# A nanobody against a Bacteroidia endonuclease domain-containing protein

The binder covers a mostly helical surface of its target, an endonuclease domain-containing protein from Bacteroidia. Two stretches of the target chain meet here, forming a patch of leucine, methionine and proline edged by polar and charged side chains.

Target: MKYSEIKARASELRKNQTPSEKLLWQNLRKHKLIGKKFLRQHPIVYESRGNEHFFFVPDFYCAQVKLAVELDGKIHEKTIERDTHRDSILNSMGIRIVRINNEELMDMDSVLKRIELALKQ

Starting nanobody: QVQLQESGGGSVQPGGSLTLSCAASGYTSDDWYVGWFRQAPGKENEGVAAIFTEDGEATYADSVKGRFTISRDNAKDTVYLRMNSLKPEDTAIYYCASVDLSLPRPRSFHYWGQGTQVTVSS

Co-folded model of the target and the binder:
């Protein structure tokens, strides 16, 4: 996928927030969590082969500490092997991923504490 | 201001069913996150199920998956918790709580009901 197409796709994702993204974003926006800036739907190129680029688009990303936060809808089967390969490459780039299940959003204080602890590493 | 009213609690035998209702007054949109919580004697409050009223996406605690169903009726500003295959361990005061997703600065669940008792015993 060309970079311009990815930029346009990421912009559309930012405009079409899911309710769970809205809920977590209300607690991360405006540097609310220990003064860190989070970006929504920020594409990260993790692999390129010629003109072809492979992107990770986390729900939220803190570039200052290279921390991605993903809201996980329990979909593992179709992407298990690809997620493992992608995650290996991302980890080699120094990017850490915190995955939050939607059920955990019922206890937002616990979710924010997990993210805060990861931000401090 | 927003007020939440639970109803539908009561006593049932193990394996029985109940449906709880959480009726809201003062909602000005359909963009809410509404949860059911329960507190058994001597235990901390725990999340049971929650729903995003705008799109109907629901989530459940592991202890109730497959037995409980949360749903909404936005025309009535009401959220339901259908509880099937009830166990003595489900005995608790059940609370509904909500947070307005349309506001720019929401907190944790801001509005809470007064609770309704559910008792499961033989």
């Amino acid at each position: 996928m060309k970079y311009s197409e990815i930029k346009a796709r990421a912009s559309e994702l930012r405009k079409n927030q899911t309710p769970s993204e809205k809920l977590l974003w209300q607690n991360l926006r405006k540097h609310k969590l220990i003064g860190k800036k989070f970006l929504r739907q920020h594409p990260i190129v993790y692999e390129s082969r010629g003109n072809e680029h492979f992107f990770f688009v986390p729900d939220f990303y803190c570039a200052q500490v290279k921390l991605a936060v993903e809201l996980d809808g329990k979909i593992h089967e179709k992407t298990i092997e690809r997620d493992t390969h992608r995650d290996s490459i991302l980890n080699s780039m120094g990017i850490r991923i915190v995955r939050i299940n939607n059920e955990e959003l019922m206890d937002m204080d616990s979710v924010l504490k997990r993210i805060e602890l990861a931000l401090k590493q | 201001q927003v007020q939440l009213q639970e109803s539908g609690g009561g006593s049932v035998q193990p394996g029985g069913s109940l449906t709880l209702s959480c009726a809201a007054s003062g909602y000005t949109s359909d963009d809410w996150y509404v949860g059911w919580f329960r507190q058994a004697p001597g235990k901390e409050n725990e999340g049971v199920a929650a729903i995003f009223t705008e799109d109907g996406e629901a989530t459940y605690a592991d202890s109730v998956k497959g037995r409980f169903t949360i749903s909404r009726d936005n025309a009535k500003d009401t959220v339901y918790l259908r509880m099937n295959s009830l166990k003595p361990e489900d005995t608790a005061i059940y609370y509904c709580a909500s947070v307005d997703l349309s506001l720019p600065r929401p907190r944790s669940f801001h509005y809470w009901g007064q609770g309704t008792q559910v008792t499961v015993s033989s």

All structures and outcomes here come from computation, not from experiment. Residues are numbered sequentially along each chain, without an antibody numbering scheme. Each step is compared with the parent, the best design up to that point.

## CDR3 and the hydrophobic patch

Step 1 is Pro104→Ser in the binder's CDR3, where the proline only grazes target Arg29 and Lys32. Introducing this swap lowers the predicted affinity. The variant has no reliable modelled pose, so contacts cannot explain the loss, and the starting design remains the parent.

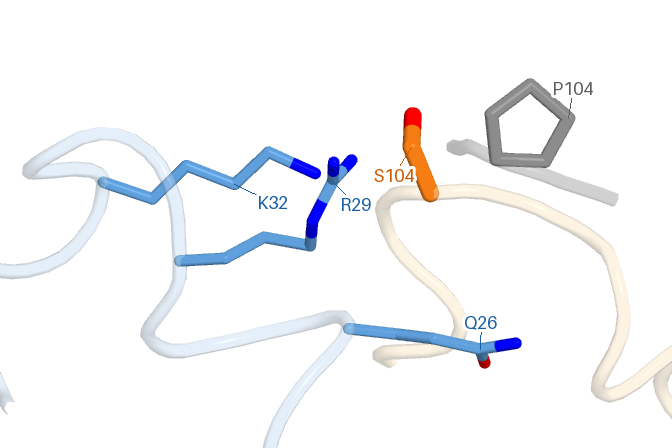
Pro104→Ser overlaid on the parent's pose near target Gln26, Arg29 and Lys32, with the old side chain gray, the new one orange and target residues blue. In every panel, a dashed line is a polar contact in that particular model; only those that persist from model to model count as bonds in the text.

Step 2 is Tyr33→Phe + Arg107→Asn. In CDR1, Tyr33 lies against target Leu23, Leu105 and Met106 and hydrogen-bonds to the Met106 backbone; in CDR3, Arg107 has no lasting contact. The variant gains predicted affinity and becomes the parent. Phe33 keeps the packing without the hydrogen bond, Asn107 brushes target Asn27, Met108 and Asp109, and binder Thr59 gains a hydrogen bond to the backbone of target Glu103. The tyrosine hydroxyl seems dispensable, but neither swap can be credited alone.

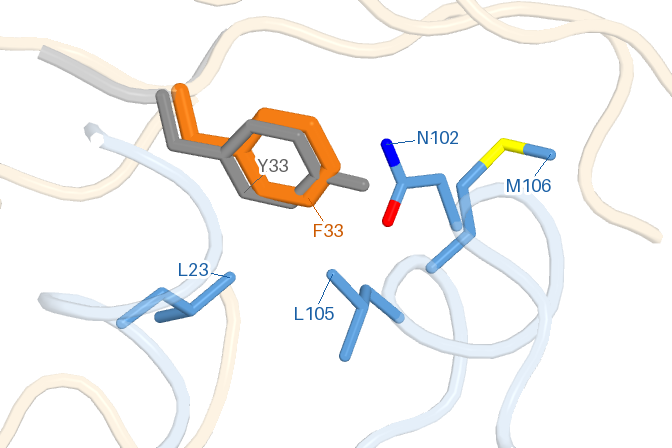
Tyr33→Phe beside target Leu23, Asn102, Leu105 and Met106.

Step 3, Phe33→Leu, replaces the ring resting on target Leu23, Leu105 and Met106. If this swap is made, binding is likely to be far poorer. No dependable pose emerges, and Phe33 stays. Leucine is also hydrophobic, but probably lacks the reach and flat face needed to cover this patch.

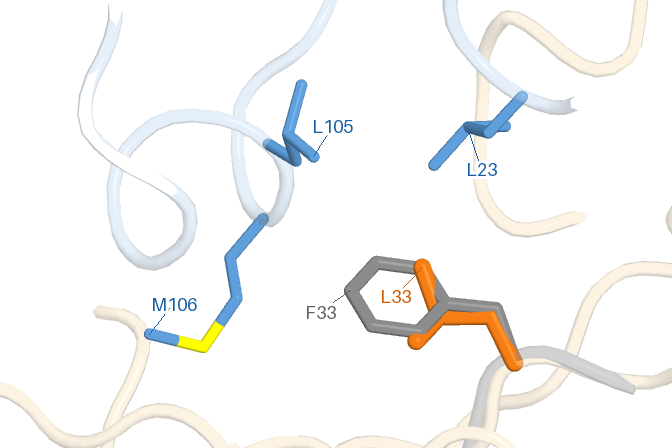
Phe33→Leu overlaid on the parent's pose beside target Leu23, Leu105 and Met106.

Step 4 returns to Pro104→Ser, in a parent whose proline now makes a backbone hydrogen bond to target Lys32. Introducing the swap raises the predicted affinity, and it is carried forward. Ser104 keeps that bond, and the backbone of binder Leu103 gains one to target Gln26. A more flexible backbone may let the loop settle against the helix. The contrast with step 1 suggests that the benefit depends on one or both swaps from step 2.

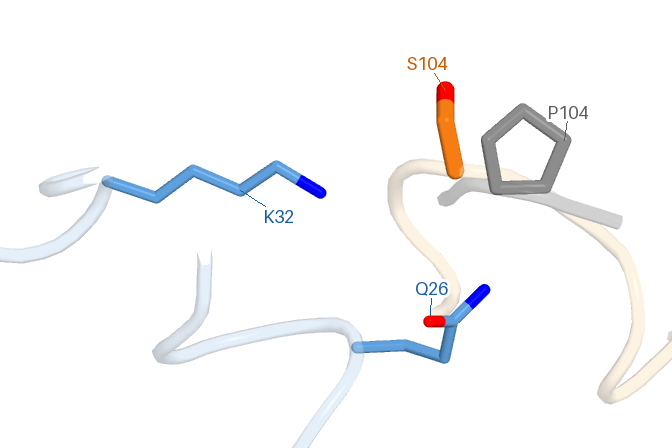
Pro104→Ser near target Gln26 and Lys32.

## The polar rim

Step 5 is Asn107→Lys, where the asparagine lightly touches target Asn27, Met108, Asp109 and Leu112. The variant loses much of its predicted affinity and is dropped. Lys107 makes a backbone hydrogen bond to target Asn27, but the binder loses the Ser104 bond to Lys32, the Pro106 packing against Leu23 and the Asp55 contact with Pro19. The long, charged side chain may shift the loop and unsettle the binder more widely.

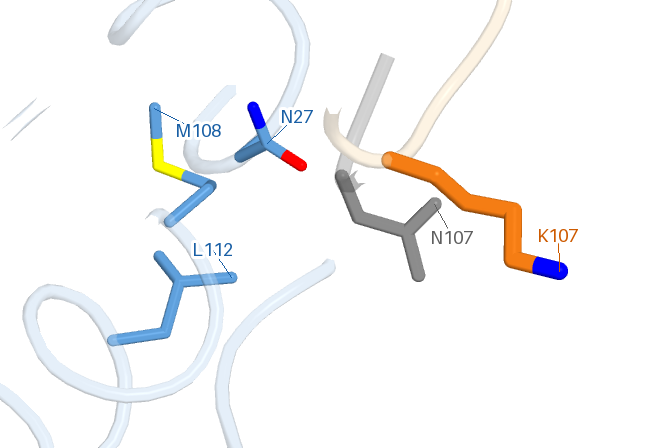
Asn107→Lys near target Asn27, Met108 and Leu112.

Step 6 is Glu57→Thr in CDR2, where the glutamate hydrogen-bonds to target Asn102. With this swap, binding is likely to be comparable, and the parent is unchanged. The shorter threonine finds no steady partner, which suggests that the glutamate's bond contributes little, as is common where water can compete.

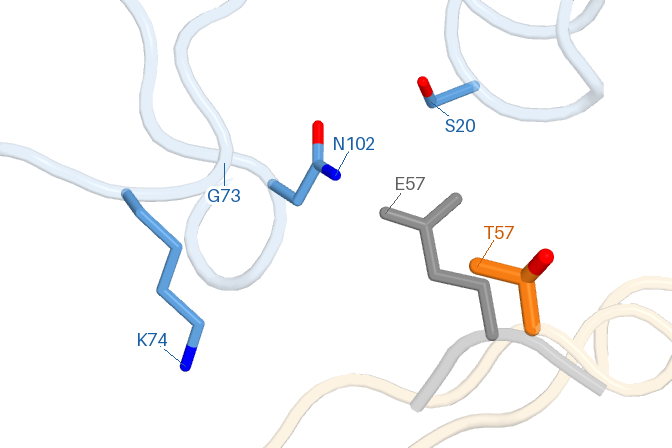
Glu57→Thr near target Ser20, Gly73, Lys74 and Asn102.

Step 7, Asn107→Ser, shortens the side chain that skims target Asn27, Met108, Asp109 and Leu112. Introducing it lowers the predicted affinity, so Asn107 stays. Ser107 sits against target Leu23, and binder Glu54 gains a salt bridge to target Lys22. However, binder Pro106 leaves Leu23 and Gln26, and Ser104 loses its bond to Lys32. The new contacts apparently do not make up for a rearranged CDR3.

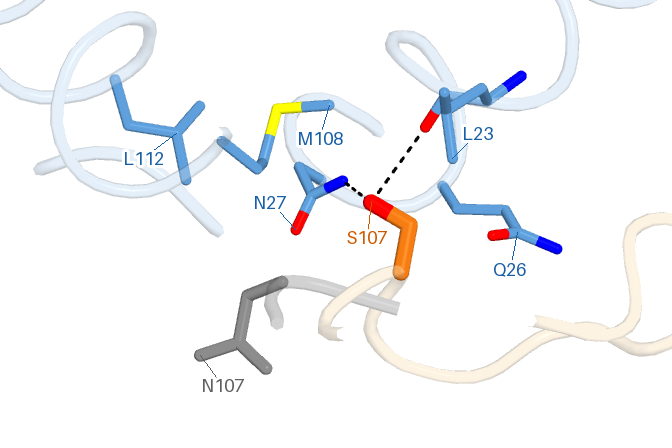
Asn107→Ser among target Leu23, Gln26, Asn27, Met108 and Leu112.

Step 8 is Ser102→Asn in the binder's CDR3, where the serine makes only glancing contact with target Gln26. The variant gains predicted affinity and becomes the parent. Binder Asn102 hydrogen-bonds to target Lys22. Its amide reaches farther than a serine hydroxyl and is a good acceptor for lysine, which plausibly explains the gain.

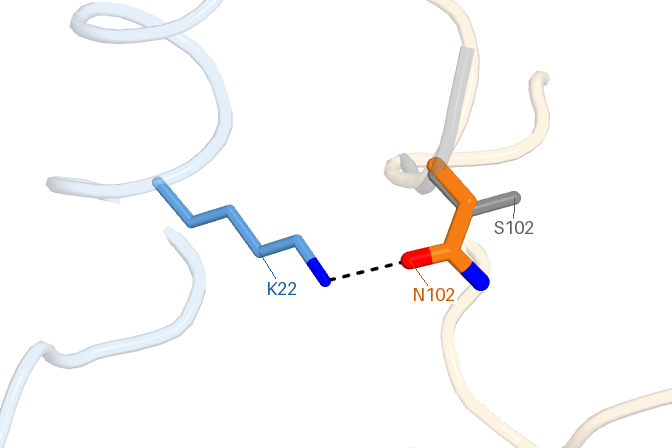
Binder Ser102→Asn beside target Lys22.

Step 9 is Asp55→Arg in CDR2, where the aspartate rests against target Pro19. If this swap is made, binding is likely to be far poorer. The variant cannot be placed with confidence, and Asp55 stays. Arginine may be too bulky here, or the charge reversal may be unfavorable; the swap does not separate the two.

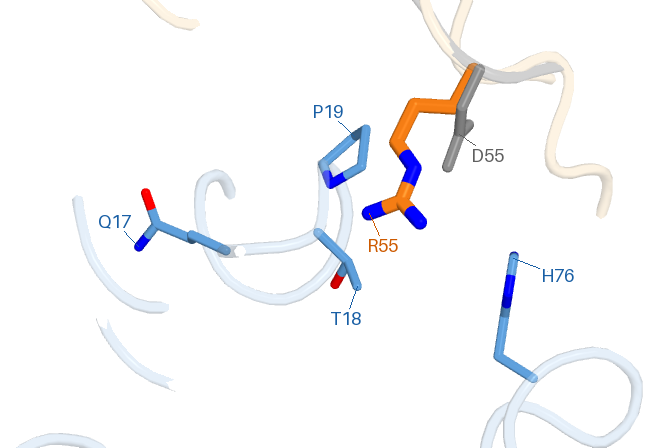
Asp55→Arg overlaid on the parent's pose near target Gln17, Thr18, Pro19 and His76.

Step 10 is Ser104→Pro + Asn107→Lys. In the parent, Ser104 bonds through its backbone to target Lys32, and Asn107 is in light contact with target Asn27, Met108, Asp109 and Leu112. Introducing the pair sharply lowers the predicted affinity, and neither swap is kept. Pro104 merely brushes target Gln26, Arg29 and Lys32, while Lys107 has no stable contact. Binder Leu103 loses its bond to Gln26, and Arg105 comes away from Lys32. Both swaps may disturb the loop, consistent with steps 4 and 5, though their shares here are unknown.

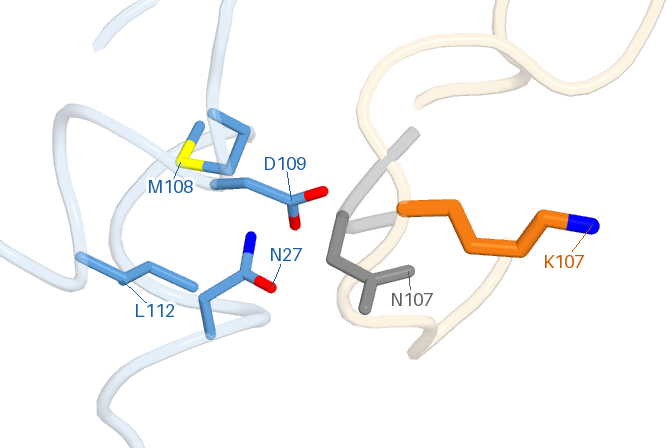
Asn107→Lys near target Asn27, Met108, Asp109 and Leu112.

## The CDR2 side

Step 11 tries Glu57→Thr in the current parent, where the glutamate still hydrogen-bonds to target Asn102. The variant roughly keeps its predicted affinity, and Glu57 is retained. Thr57 only grazes target Asn102, so the hydrogen bond again appears to matter little.

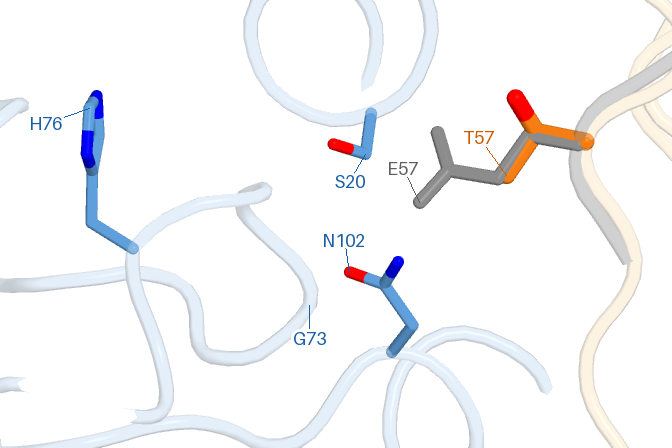
Glu57→Thr near target Ser20, Gly73, His76 and Asn102.

Step 12 is Thr59→Glu. The threonine fits against target Asn102 and Glu103 and hydrogen-bonds to the Glu103 backbone. With this swap, binding is likely to be far poorer. There is no trustworthy pose, and Thr59 stays. Glutamate would remove the hydroxyl and bring a longer, negative side chain next to target Glu103, which already has binder Asp62 nearby, so repulsion and crowding are both plausible causes.

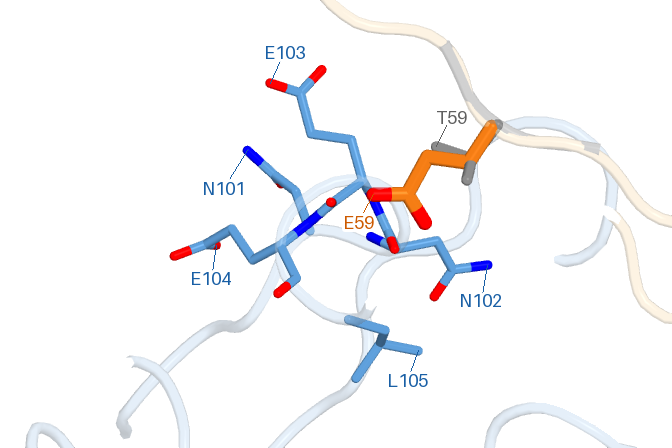
Thr59→Glu overlaid on the parent's pose beside target Asn101 through Leu105.

## The hydrophobic patch and its neighbors

Step 13 is Phe33→Leu + Ser104→Gln. Phe33 covers target Leu23, Leu105 and Met106, and Ser104 has its backbone bond to target Lys32. Introducing the pair greatly lowers the predicted affinity, so the parent stands. No reliable pose is found. Leu33 alone caused a large predicted loss in step 3 and could account for this one, leaving the effect of Gln104 unknown.

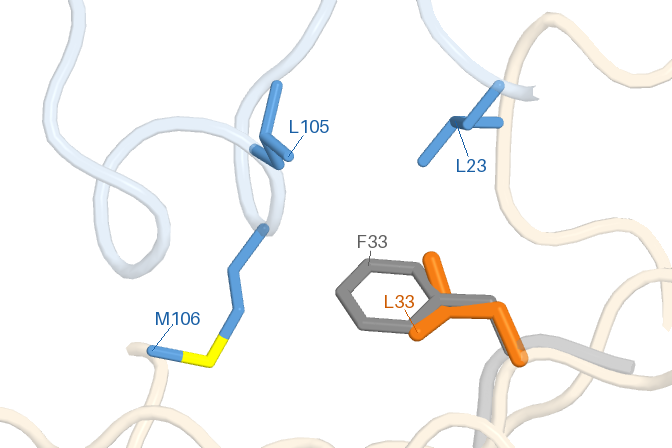
Phe33→Leu overlaid on the parent's pose beside target Leu23, Leu105 and Met106.

Step 14, Asn107→Ile, puts a branched hydrophobic residue where asparagine brushes target Asn27, Met108, Asp109 and Leu112. The variant loses predicted affinity and is set aside. Backbone hydrogen bonds form from binder Ile107 to target Asn27 and from binder Leu101 to target Gln26. Meanwhile binder Pro106 loses its packing against Leu23 and its backbone bond to Asn27, and Arg105 leaves Lys32. As with lysine and serine, the neighbors lose contacts, suggesting that asparagine matters mainly for the loop's shape.

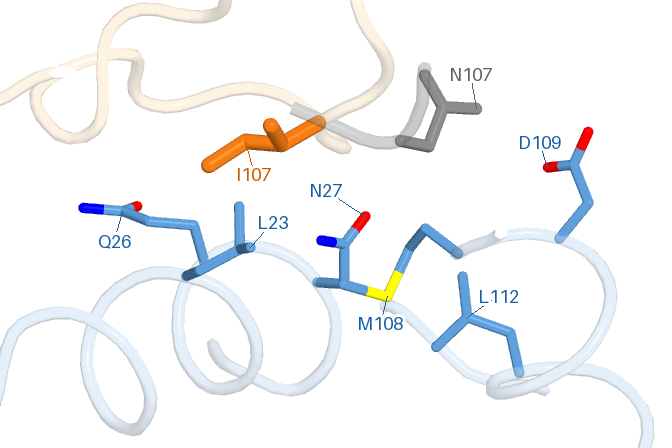
Asn107→Ile among target Leu23, Gln26, Asn27, Met108, Asp109 and Leu112.

Step 15 is Phe52→Asn in CDR2, where the ring lies across target Pro19, Ser20 and Leu23. If this swap is made, binding is likely to be far poorer. The variant yields no convincing pose, and Phe52 stays. A small polar amide probably cannot replace the ring's broad nonpolar contact with proline and leucine.

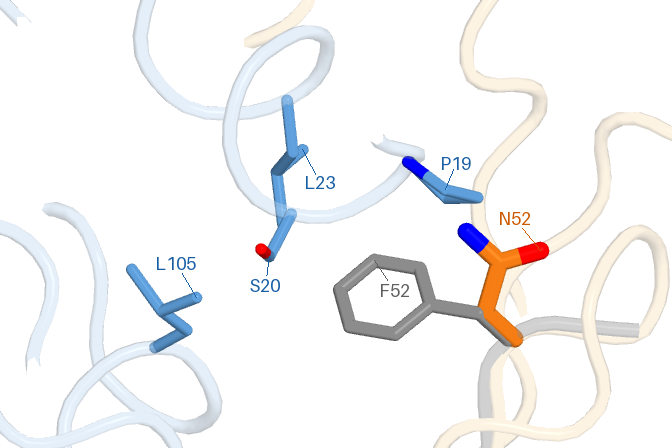
Phe52→Asn overlaid on the parent's pose near target Pro19, Ser20, Leu23 and Leu105.

## What the target wants from a binder

The best design is the parent from step 8, carrying Tyr33→Phe + Ser102→Asn + Pro104→Ser + Arg107→Asn. It is predicted to bind far better than the starting nanobody, and its modelled interface is moderately confident.

Final nanobody: QVQLQESGGGSVQPGGSLTLSCAASGYTSDDWFVGWFRQAPGKENEGVAAIFTEDGEATYADSVKGRFTISRDNAKDTVYLRMNSLKPEDTAIYYCASVDLNLSRPNSFHYWGQGTQVTVSS

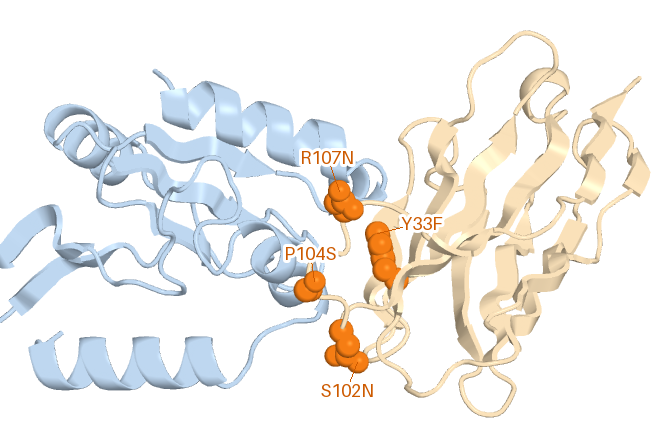
The whole final complex, with the target pale blue, the binder pale orange and the side chains that differ from the start as orange spheres.

The predictions favor aromatic cover for the hydrophobic patch: binder Phe33 over target Leu23, Leu105 and Met106, and binder Phe52 over target Pro19, Ser20 and Leu23. Binder Phe37, Ala50 and Phe109 surround target Met106, and binder Leu101 and Pro106 add packing against Leu23, though none of these supporting positions is varied.

At the rim, they favor compact polar side chains on the binder: Asn102 to reach target Lys22, Thr59 against target Glu103, and Asp55 beside target Pro19. Salt bridges from binder Asp31 to Lys22 and Lys65 to Glu103 are present but untested, while position 57 accepts glutamate or threonine. In CDR3, Asn107 is preferred, as is Ser104 once Phe33 and Asn107 are in place, with the loop's backbone bonding to target Gln26, Asn27 and Lys32.

The predictions argue against trading the aromatic rings for smaller side chains, against arginine at binder position 55 or glutamate at 59, and against lysine, serine or isoleucine at 107, where a new contact tends to come at the cost of those the loop already makes.